The target is the cation transport regulator ChaB.

Target sequence: MNVPYQIPGRAPDEDRSQNVSSYWRERFTEEPYYTEGDRYEDYESAYLVGHEARIRENARAYDQVEAELHRDWEAKRGTDGLSWSKARHAVKRAWENAADFVSGDSKPKP

Starting nanobody, numbered sequentially along the chain: EVQLVESGGGLVQPGGSLRLSCAASGRTDSTTWMGWYRQAPGKGRELVAGIRVSDGSTGYADSVKGRFTISRDNAKNTLYLQMNSLRPEDTAVYYCAFLTLSKVGGSYNLSLYWGQGTLVTVSS

Here is the predicted structure of the unmutated complex.
Amino acid sequence: MNVPYQIPGRAPDEDRSQNVSSYWRERFTEEPYYTEGDRYEDYESAYLVGHEARIRENARAYDQVEAELHRDWEAKRGTDGLSWSKARHAVKRAWENAADFVSGDSKPKP
Amino acid sequence: EVQLVESGGGLVQPGGSLRLSCAASGRTDSTTWMGWYRQAPGKGRELVAGIRVSDGSTGYADSVKGRFTISRDNAKNTLYLQMNSLRPEDTAVYYCAFLTLSKVGGSYNLSLYWGQGTLVTVSS
């Protein structure tokens, strides 16, 4: 039997969706960087940054990309966004949480 | 919501060239990033090249820099990979991927869509 390297219709990672808002809205207060009174909306863009970055950088370690994320964050956050000193922790957690989204860095798909 | 179809794979001799295409259909207006991955027999899937929609910046794996070029045609929702100076080590199934960010009722959802793959074989 041939090992299928051409499997039309069989996507290795089909249906890879994450509802970032639903996941973190229910969990962000359990995180060590949470400060009483913080609102989910303050963290939402940081979580989005972390999830997106992990998908784009699927094999690279966080330490190798953090400086780019810092620069992108400062360019986008506007006057009301969290400072990087606060946001970076949420970005990193989202990055770590997104690892299963692009599972190709652990082993080949069948 | 997004359907991706790769084409352009085939058998080519070392030193040859191929151009892969990835045609996207469906709701593509929320796409934030596009890329090409490959998976060789018995190996993990690796990112080959990517392009960010917001500024057009591109990135490449070290193993293909200077030989492969990613590009896109915004009007046709088509992603390309021009592969030059092909080597036997480039033999793999190549997949395109589109990352979308959508918002429904105040909630953000990230979705990664894959094509079905196109085989590239580099052999003499």

All structures here are computed, and the effect of each substitution is inferred from those models rather than measured.

## Mutant 1: CDR2 and CDR3

R52->L + L101->Y is strongly disfavored by the calculation. In the starting design, binder R52 forms a salt bridge with target D72, despite lying near the like-charged target R56, while binder L101 only grazes target L48. Leucine cannot keep the bridge, and tyrosine needs more room. Either could be responsible, since the mutant finds no reliable placement.

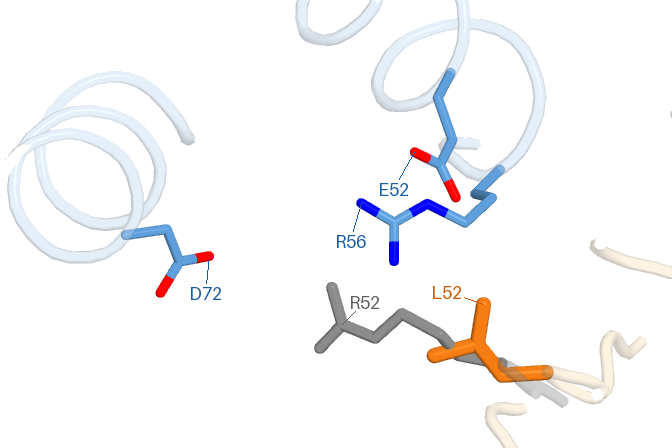
R52->L is shown near target E52, R56 and D72, with the old side chain gray, the new one orange and target residues blue. Only one of the repeated predictions is pictured each time, with dashes for its possible hydrogen bonds; the description keeps to bonds found in a majority of the models.

## Mutant 2: Two asparagines

S107->N + Y108->N is predicted to destabilize the complex. Binder Y108 hydrogen-bonds through its backbone to target V20 and S21 and rests against target E44 and L48. N108 keeps the backbone bonds and the L48 contact and hydrogen-bonds to E44, while N107 settles against S21. The binder shifts, however, suggesting that a small amide replaces the broad ring poorly.

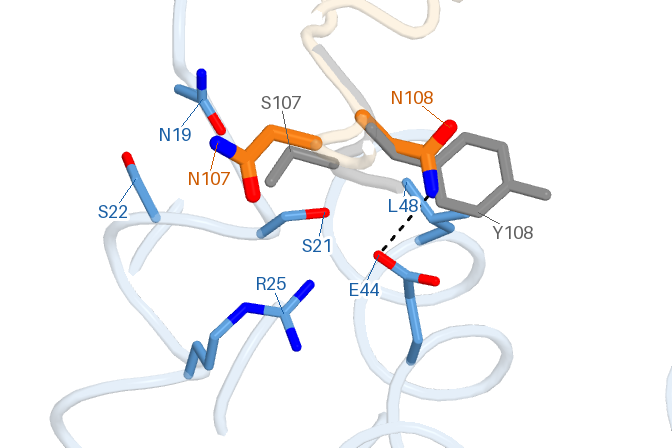
Y108->N + S107->N is shown with target N19, S21, S22, R25, E44 and L48.

## Mutant 3: Positions 106 and 110

G106->N + L110->V leaves the predicted stability essentially unchanged. Binder L110 lies against target V20, H51, E52 and I55. The shorter valine reaches only the first two, though its backbone still pairs with target Q18. N106 adds a backbone hydrogen bond to target R25, so gains may offset losses. The starting design remains the running best.

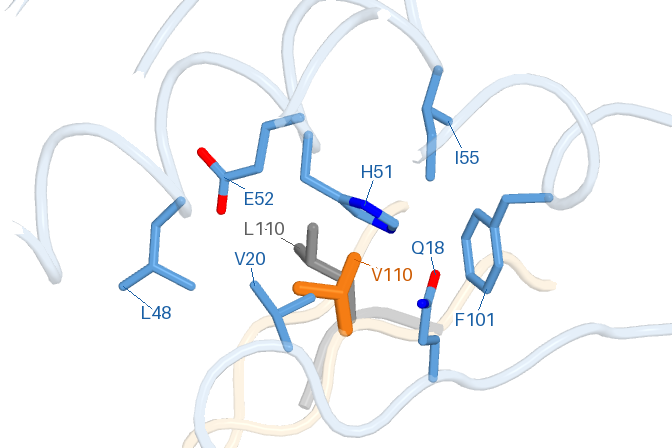
L110->V is shown among target Q18, V20, H51, E52 and I55.

## Mutant 4: Two CDR3 serines

The calculation favors S107->D + S111->N, which becomes the running best. Where binder S107 scarcely meets the target, aspartate forms a salt bridge with target R25, hydrogen-bonds to N19 and packs against N19 and S21. N111 gives up the serine's hydrogen bond to target S17, and binder framework residues Y37 and R45 gain contact with target V102. The new charge pair is the likeliest benefit, although it is not tested alone.

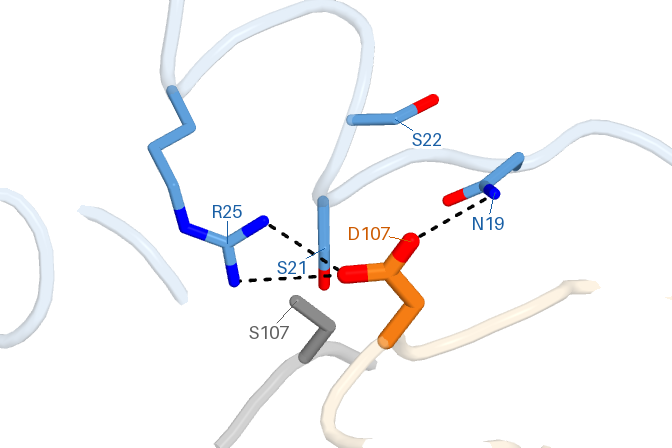
S107->D is shown beside target N19, S21, S22 and R25.

## Mutant 5: Two aliphatic side chains

W33->L + G106->I is disfavored relative to the new running best. Binder W33 packs against target R56, and leucine retains that contact while adding target E52. I106 meets target R25 through packing and a backbone hydrogen bond. Elsewhere, binder Y37 and L112 lose their contacts with target I55, which may outweigh these additions.

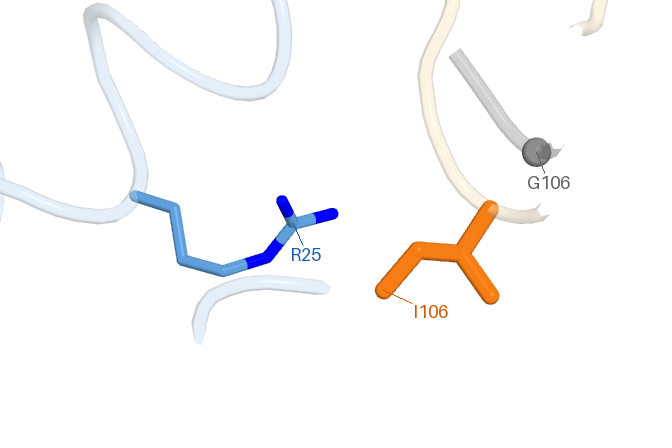
G106->I is shown next to target R25.

## Mutant 6: Two CDR3 leucines

For L110->G + L112->F, the prediction is a large destabilization. These binder leucines pair their backbones with target Q18 and R16, respectively, and both press on target I55, with L112 also reaching target F101. Glycine removes a nonpolar anchor and loosens the backbone, while phenylalanine may crowd the site. No dependable binding arrangement emerges to distinguish these explanations.

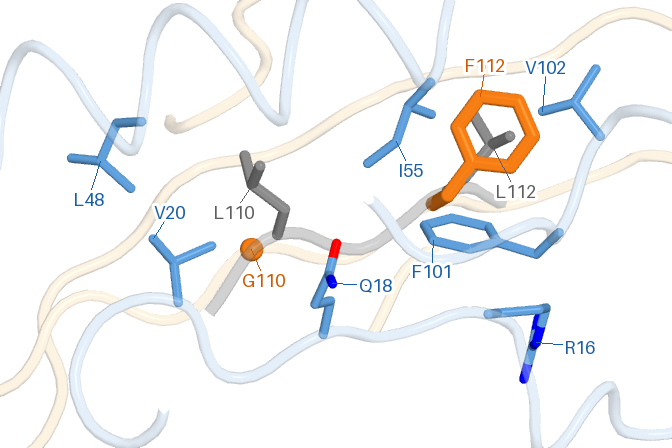
L110->G + L112->F is overlaid on the earlier design's pose, near target R16, Q18, V20, I55 and F101.

## Mutant 7: Positions 54 and 109

S54->D + N109->Y is predicted to stabilize the complex and is carried forward. Binder N109 simply packs against target N19, whereas tyrosine both packs and hydrogen-bonds there. A ring with a polar tip plausibly suits this polar strand. Binder position 54 makes no persistent contact before or after, which points tentatively to Y109.

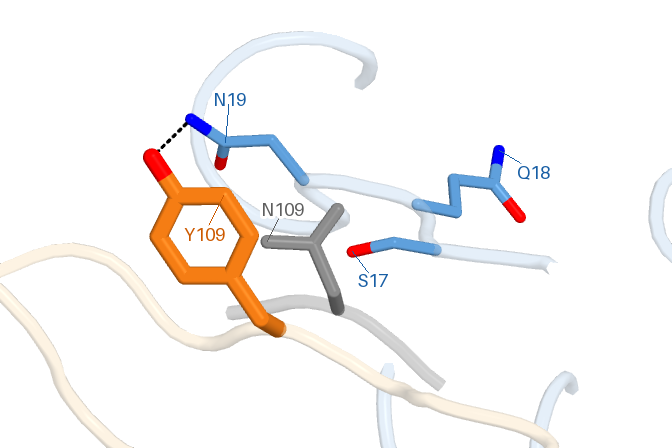
N109->Y is shown along target S17, Q18 and N19.

## Mutant 8: Serine and asparagine

D107->S + Y109->N, restoring two starting residues, is heavily disfavored. Binder S107 loses the salt bridge to target R25 and the hydrogen bond to target N19. N109 hydrogen-bonds to N19 but lacks the ring's packing, and the binder moves. The result supports D107 and Y109 as a pair without dividing the credit.

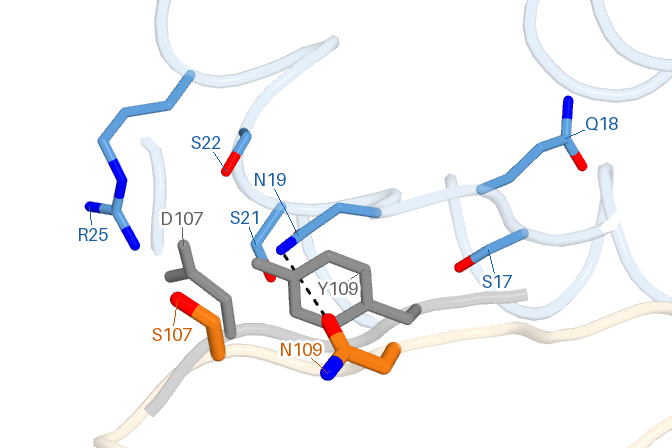
D107->S + Y109->N is shown with target S17, Q18, N19, S21 and R25.

## Mutant 9: Neighbors in CDR1

The modelled complex is greatly destabilized by T32->P + W33->Q. Proline lacks the hydroxyl of binder T32, and the hydrogen bond to target E52 disappears. Q33 still touches target R56 and adds contacts with target I55 and the E57 backbone. The binder repositions, however, breaking its R52 salt bridge to target D72. The original pair may help hold CDR2 in register.

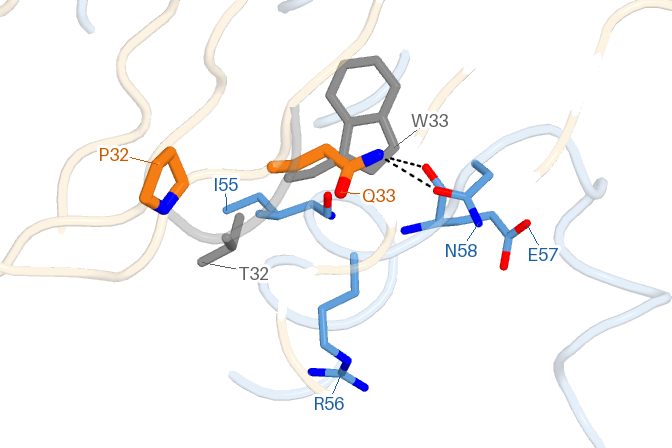
W33->Q + T32->P is shown near target I55, R56, E57 and N58, with the old binder overlaid on the new pose.

## Mutant 10: Positions 106 and 113

G106->L + Y113->R is disfavored by the calculation. Binder L106 gains a backbone hydrogen bond to target R25. R113 packs against target D15 as the tyrosine does, but forms no salt bridge despite the opposite charges. These contacts do not account for the decline.

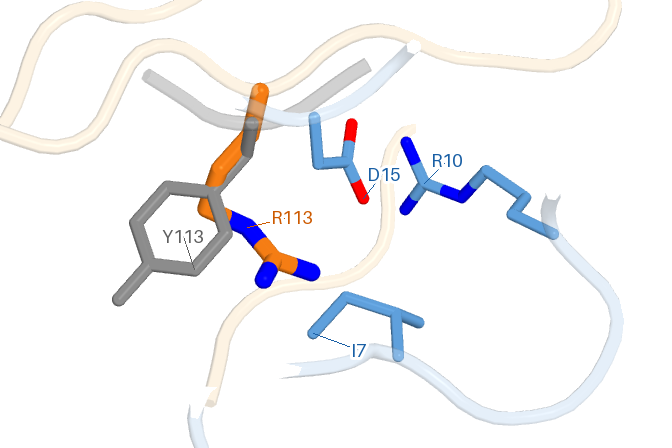
Y113->R is shown with target I7, R10 and D15.

## Mutant 11: Positions 52 and 109

R52->Y + Y109->N is predicted to destabilize the complex severely. Binder Y52 hydrogen-bonds to target R56, removing the like-charge pairing but sacrificing the salt bridge to target D72. N109 keeps both kinds of contact with target N19, yet binder D107 loses its hold on that residue. Both the lost bridge and the smaller side chain at 109 may contribute.

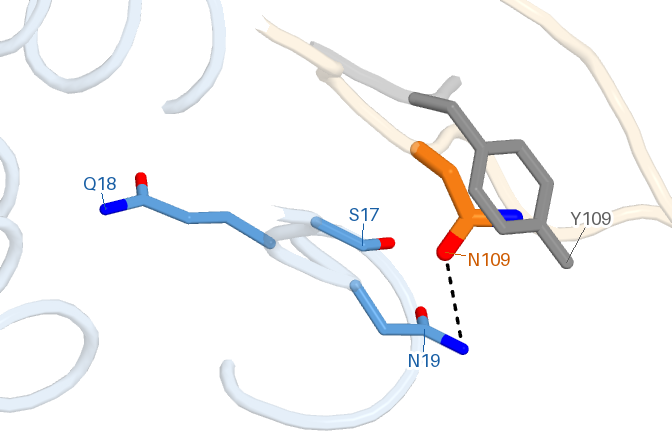
Y109->N is shown beside target S17, Q18 and N19.

## Mutant 12: Valine and proline

D55->V + S102->P is favored by the calculation and becomes the running best. Neither binder position touches the target steadily, before or after, while binder L110 trades contact with target V20 for target F101. Proline may stiffen CDR3, and valine removes a charge from CDR2, but the contacts offer no direct explanation.

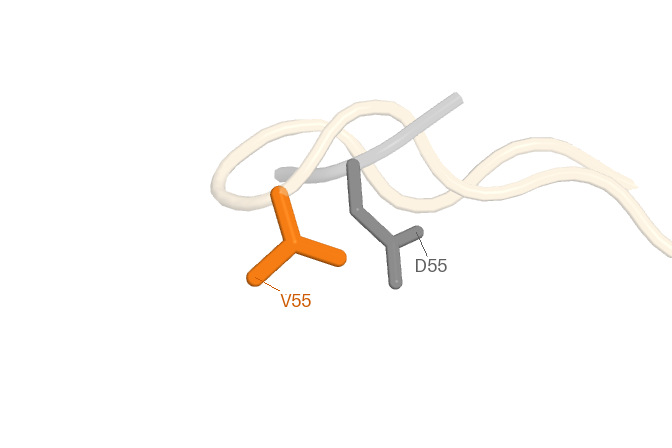
D55->V is shown with no target residue close enough to be drawn.

## Mutant 13: Adjacent tyrosines

A large predicted loss of stability follows Y108->F + Y109->D. Binder F108 preserves the backbone bonds and the packing on target E44 and L48. D109 hydrogen-bonds to target N19 but no longer packs against it, and puts a second negative charge near binder D107. Position 109 is the stronger suspect, though a role for the Y108 hydroxyl is not excluded.

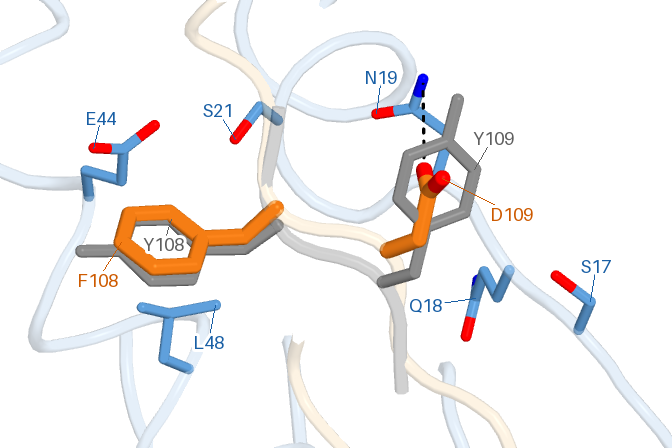
Y108->F + Y109->D is shown with target N19, S21, E44 and L48.

## Mutant 14: Positions 108 and 112

The calculation strongly disfavors Y108->N + L112->I. Both binder positions keep their backbone hydrogen bonds, but N108 loses target E44, and I112 leaves target I55 and F101 to lie against target R16. Isoleucine branches closer to the backbone than leucine, which may keep it from that nonpolar patch. Backbone pairing alone appears insufficient.

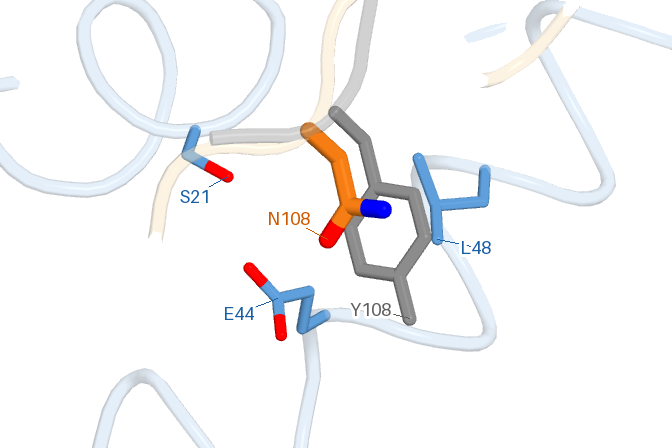
Y108->N is shown near target S21, E44 and L48.

## Mutant 15: Lysine and valine

With R52->K + Y108->V, the complex is predicted to be far less stable. Binder K52 maintains the salt bridge to target D72 but loses arginine's packing against target R56, while remaining near its charge. V108 touches target L48 but falls short of E44. Both substitutions remove a flat group, suggesting that shape matters alongside charge and hydrophobicity.

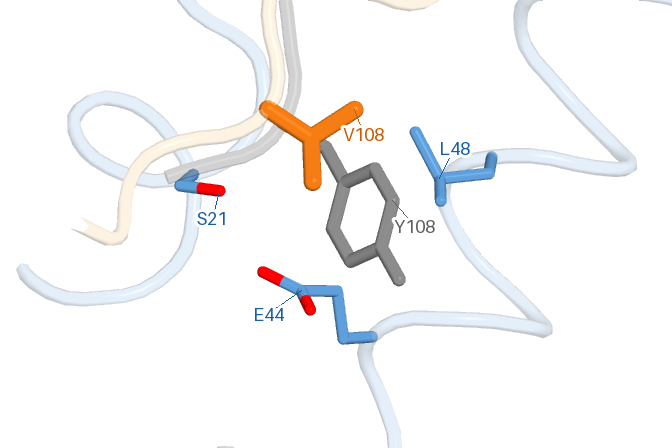
Y108->V is shown near target S21, E44 and L48.

## Mutant 16: Positions 54 and 99

D54->N + L99->Y is sharply disfavored. In the running best, binder D54 now forms a salt bridge with target K76, which neutral asparagine cannot sustain. Binder L99 fits against target E52 and I55, whereas tyrosine keeps only I55. The binder shifts and its T32 also loses target E52, consistent with a ring too bulky for this site.

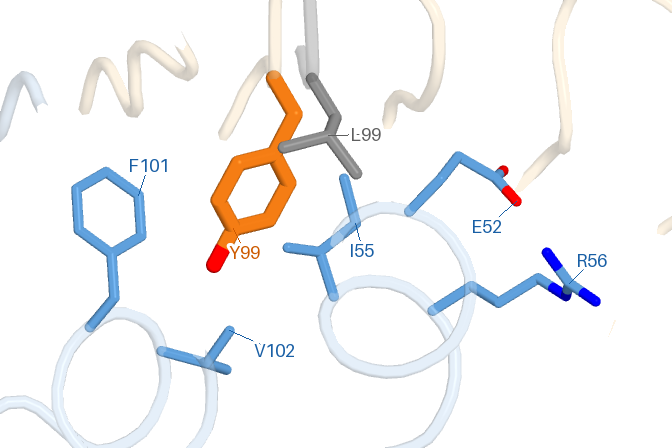
L99->Y is shown among target E52, I55, R56, F101 and V102.

## Mutant 17: Positions 32 and 109

T32->Y + Y109->S is expected to destabilize the complex greatly. Binder Y32 packs against target E52 without the threonine's hydrogen bond, and S109 only brushes target Q18, N19 and V20. Each position loses a hydrogen bond, so either could contribute.

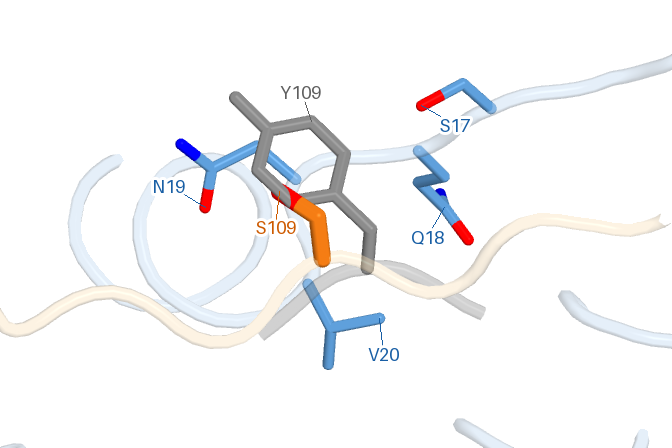
Y109->S is shown along target S17, Q18, N19 and V20.

## What the target asks of a binder

Mutant 12 is the best design overall, strongly favored over the start and with a confidently predicted interface. It carries S54->D + D55->V + S102->P + S107->D + N109->Y + S111->N.

Final sequence: EVQLVESGGGLVQPGGSLRLSCAASGRTDSTTWMGWYRQAPGKGRELVAGIRVDVGSTGYADSVKGRFTISRDNAKNTLYLQMNSLRPEDTAVYYCAFLTLPKVGGDYYLNLYWGQGTLVTVSS

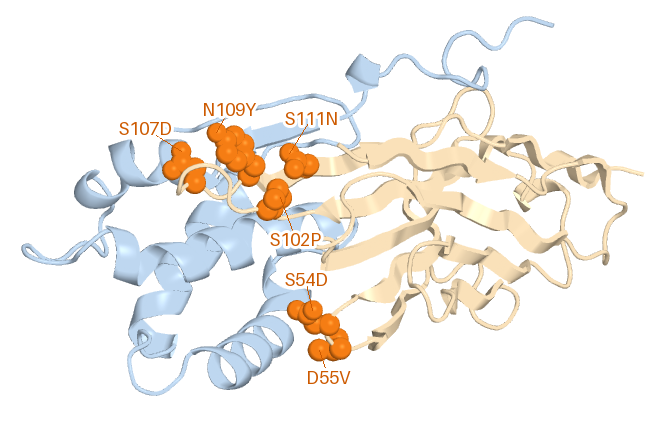
The final complex is shown with the target pale blue, the binder pale orange and side chains that differ from the start as orange spheres.

The predictions favor a CDR3 that pairs its backbone at 108, 110 and 112 with the target segment from R16 to S21. Along it, they favor an acid at 107 for target R25, a ring at 108 over target E44 and L48, and tyrosine at 109 against target N19. Binder leucines 99, 110 and 112 cover the patch formed by target H51, E52, I55 and F101, though valine at 110 is tolerated in one pairing.

Around this core, the preferred binder has T32 hydrogen-bonding to target E52, W33 against target R56, and R52 and D54 bridging to target D72 and K76. Binder V55 and P102 are favored together for unclear reasons.

The calculations argue against shrinking either ring at 108 or 109, removing the salt bridges, or putting aromatic bulk at 99 or 112. Large aliphatic residues at 106 also appear only in disfavored mutants. Because every substitution is tested with a partner, these preferences for single positions remain inferences.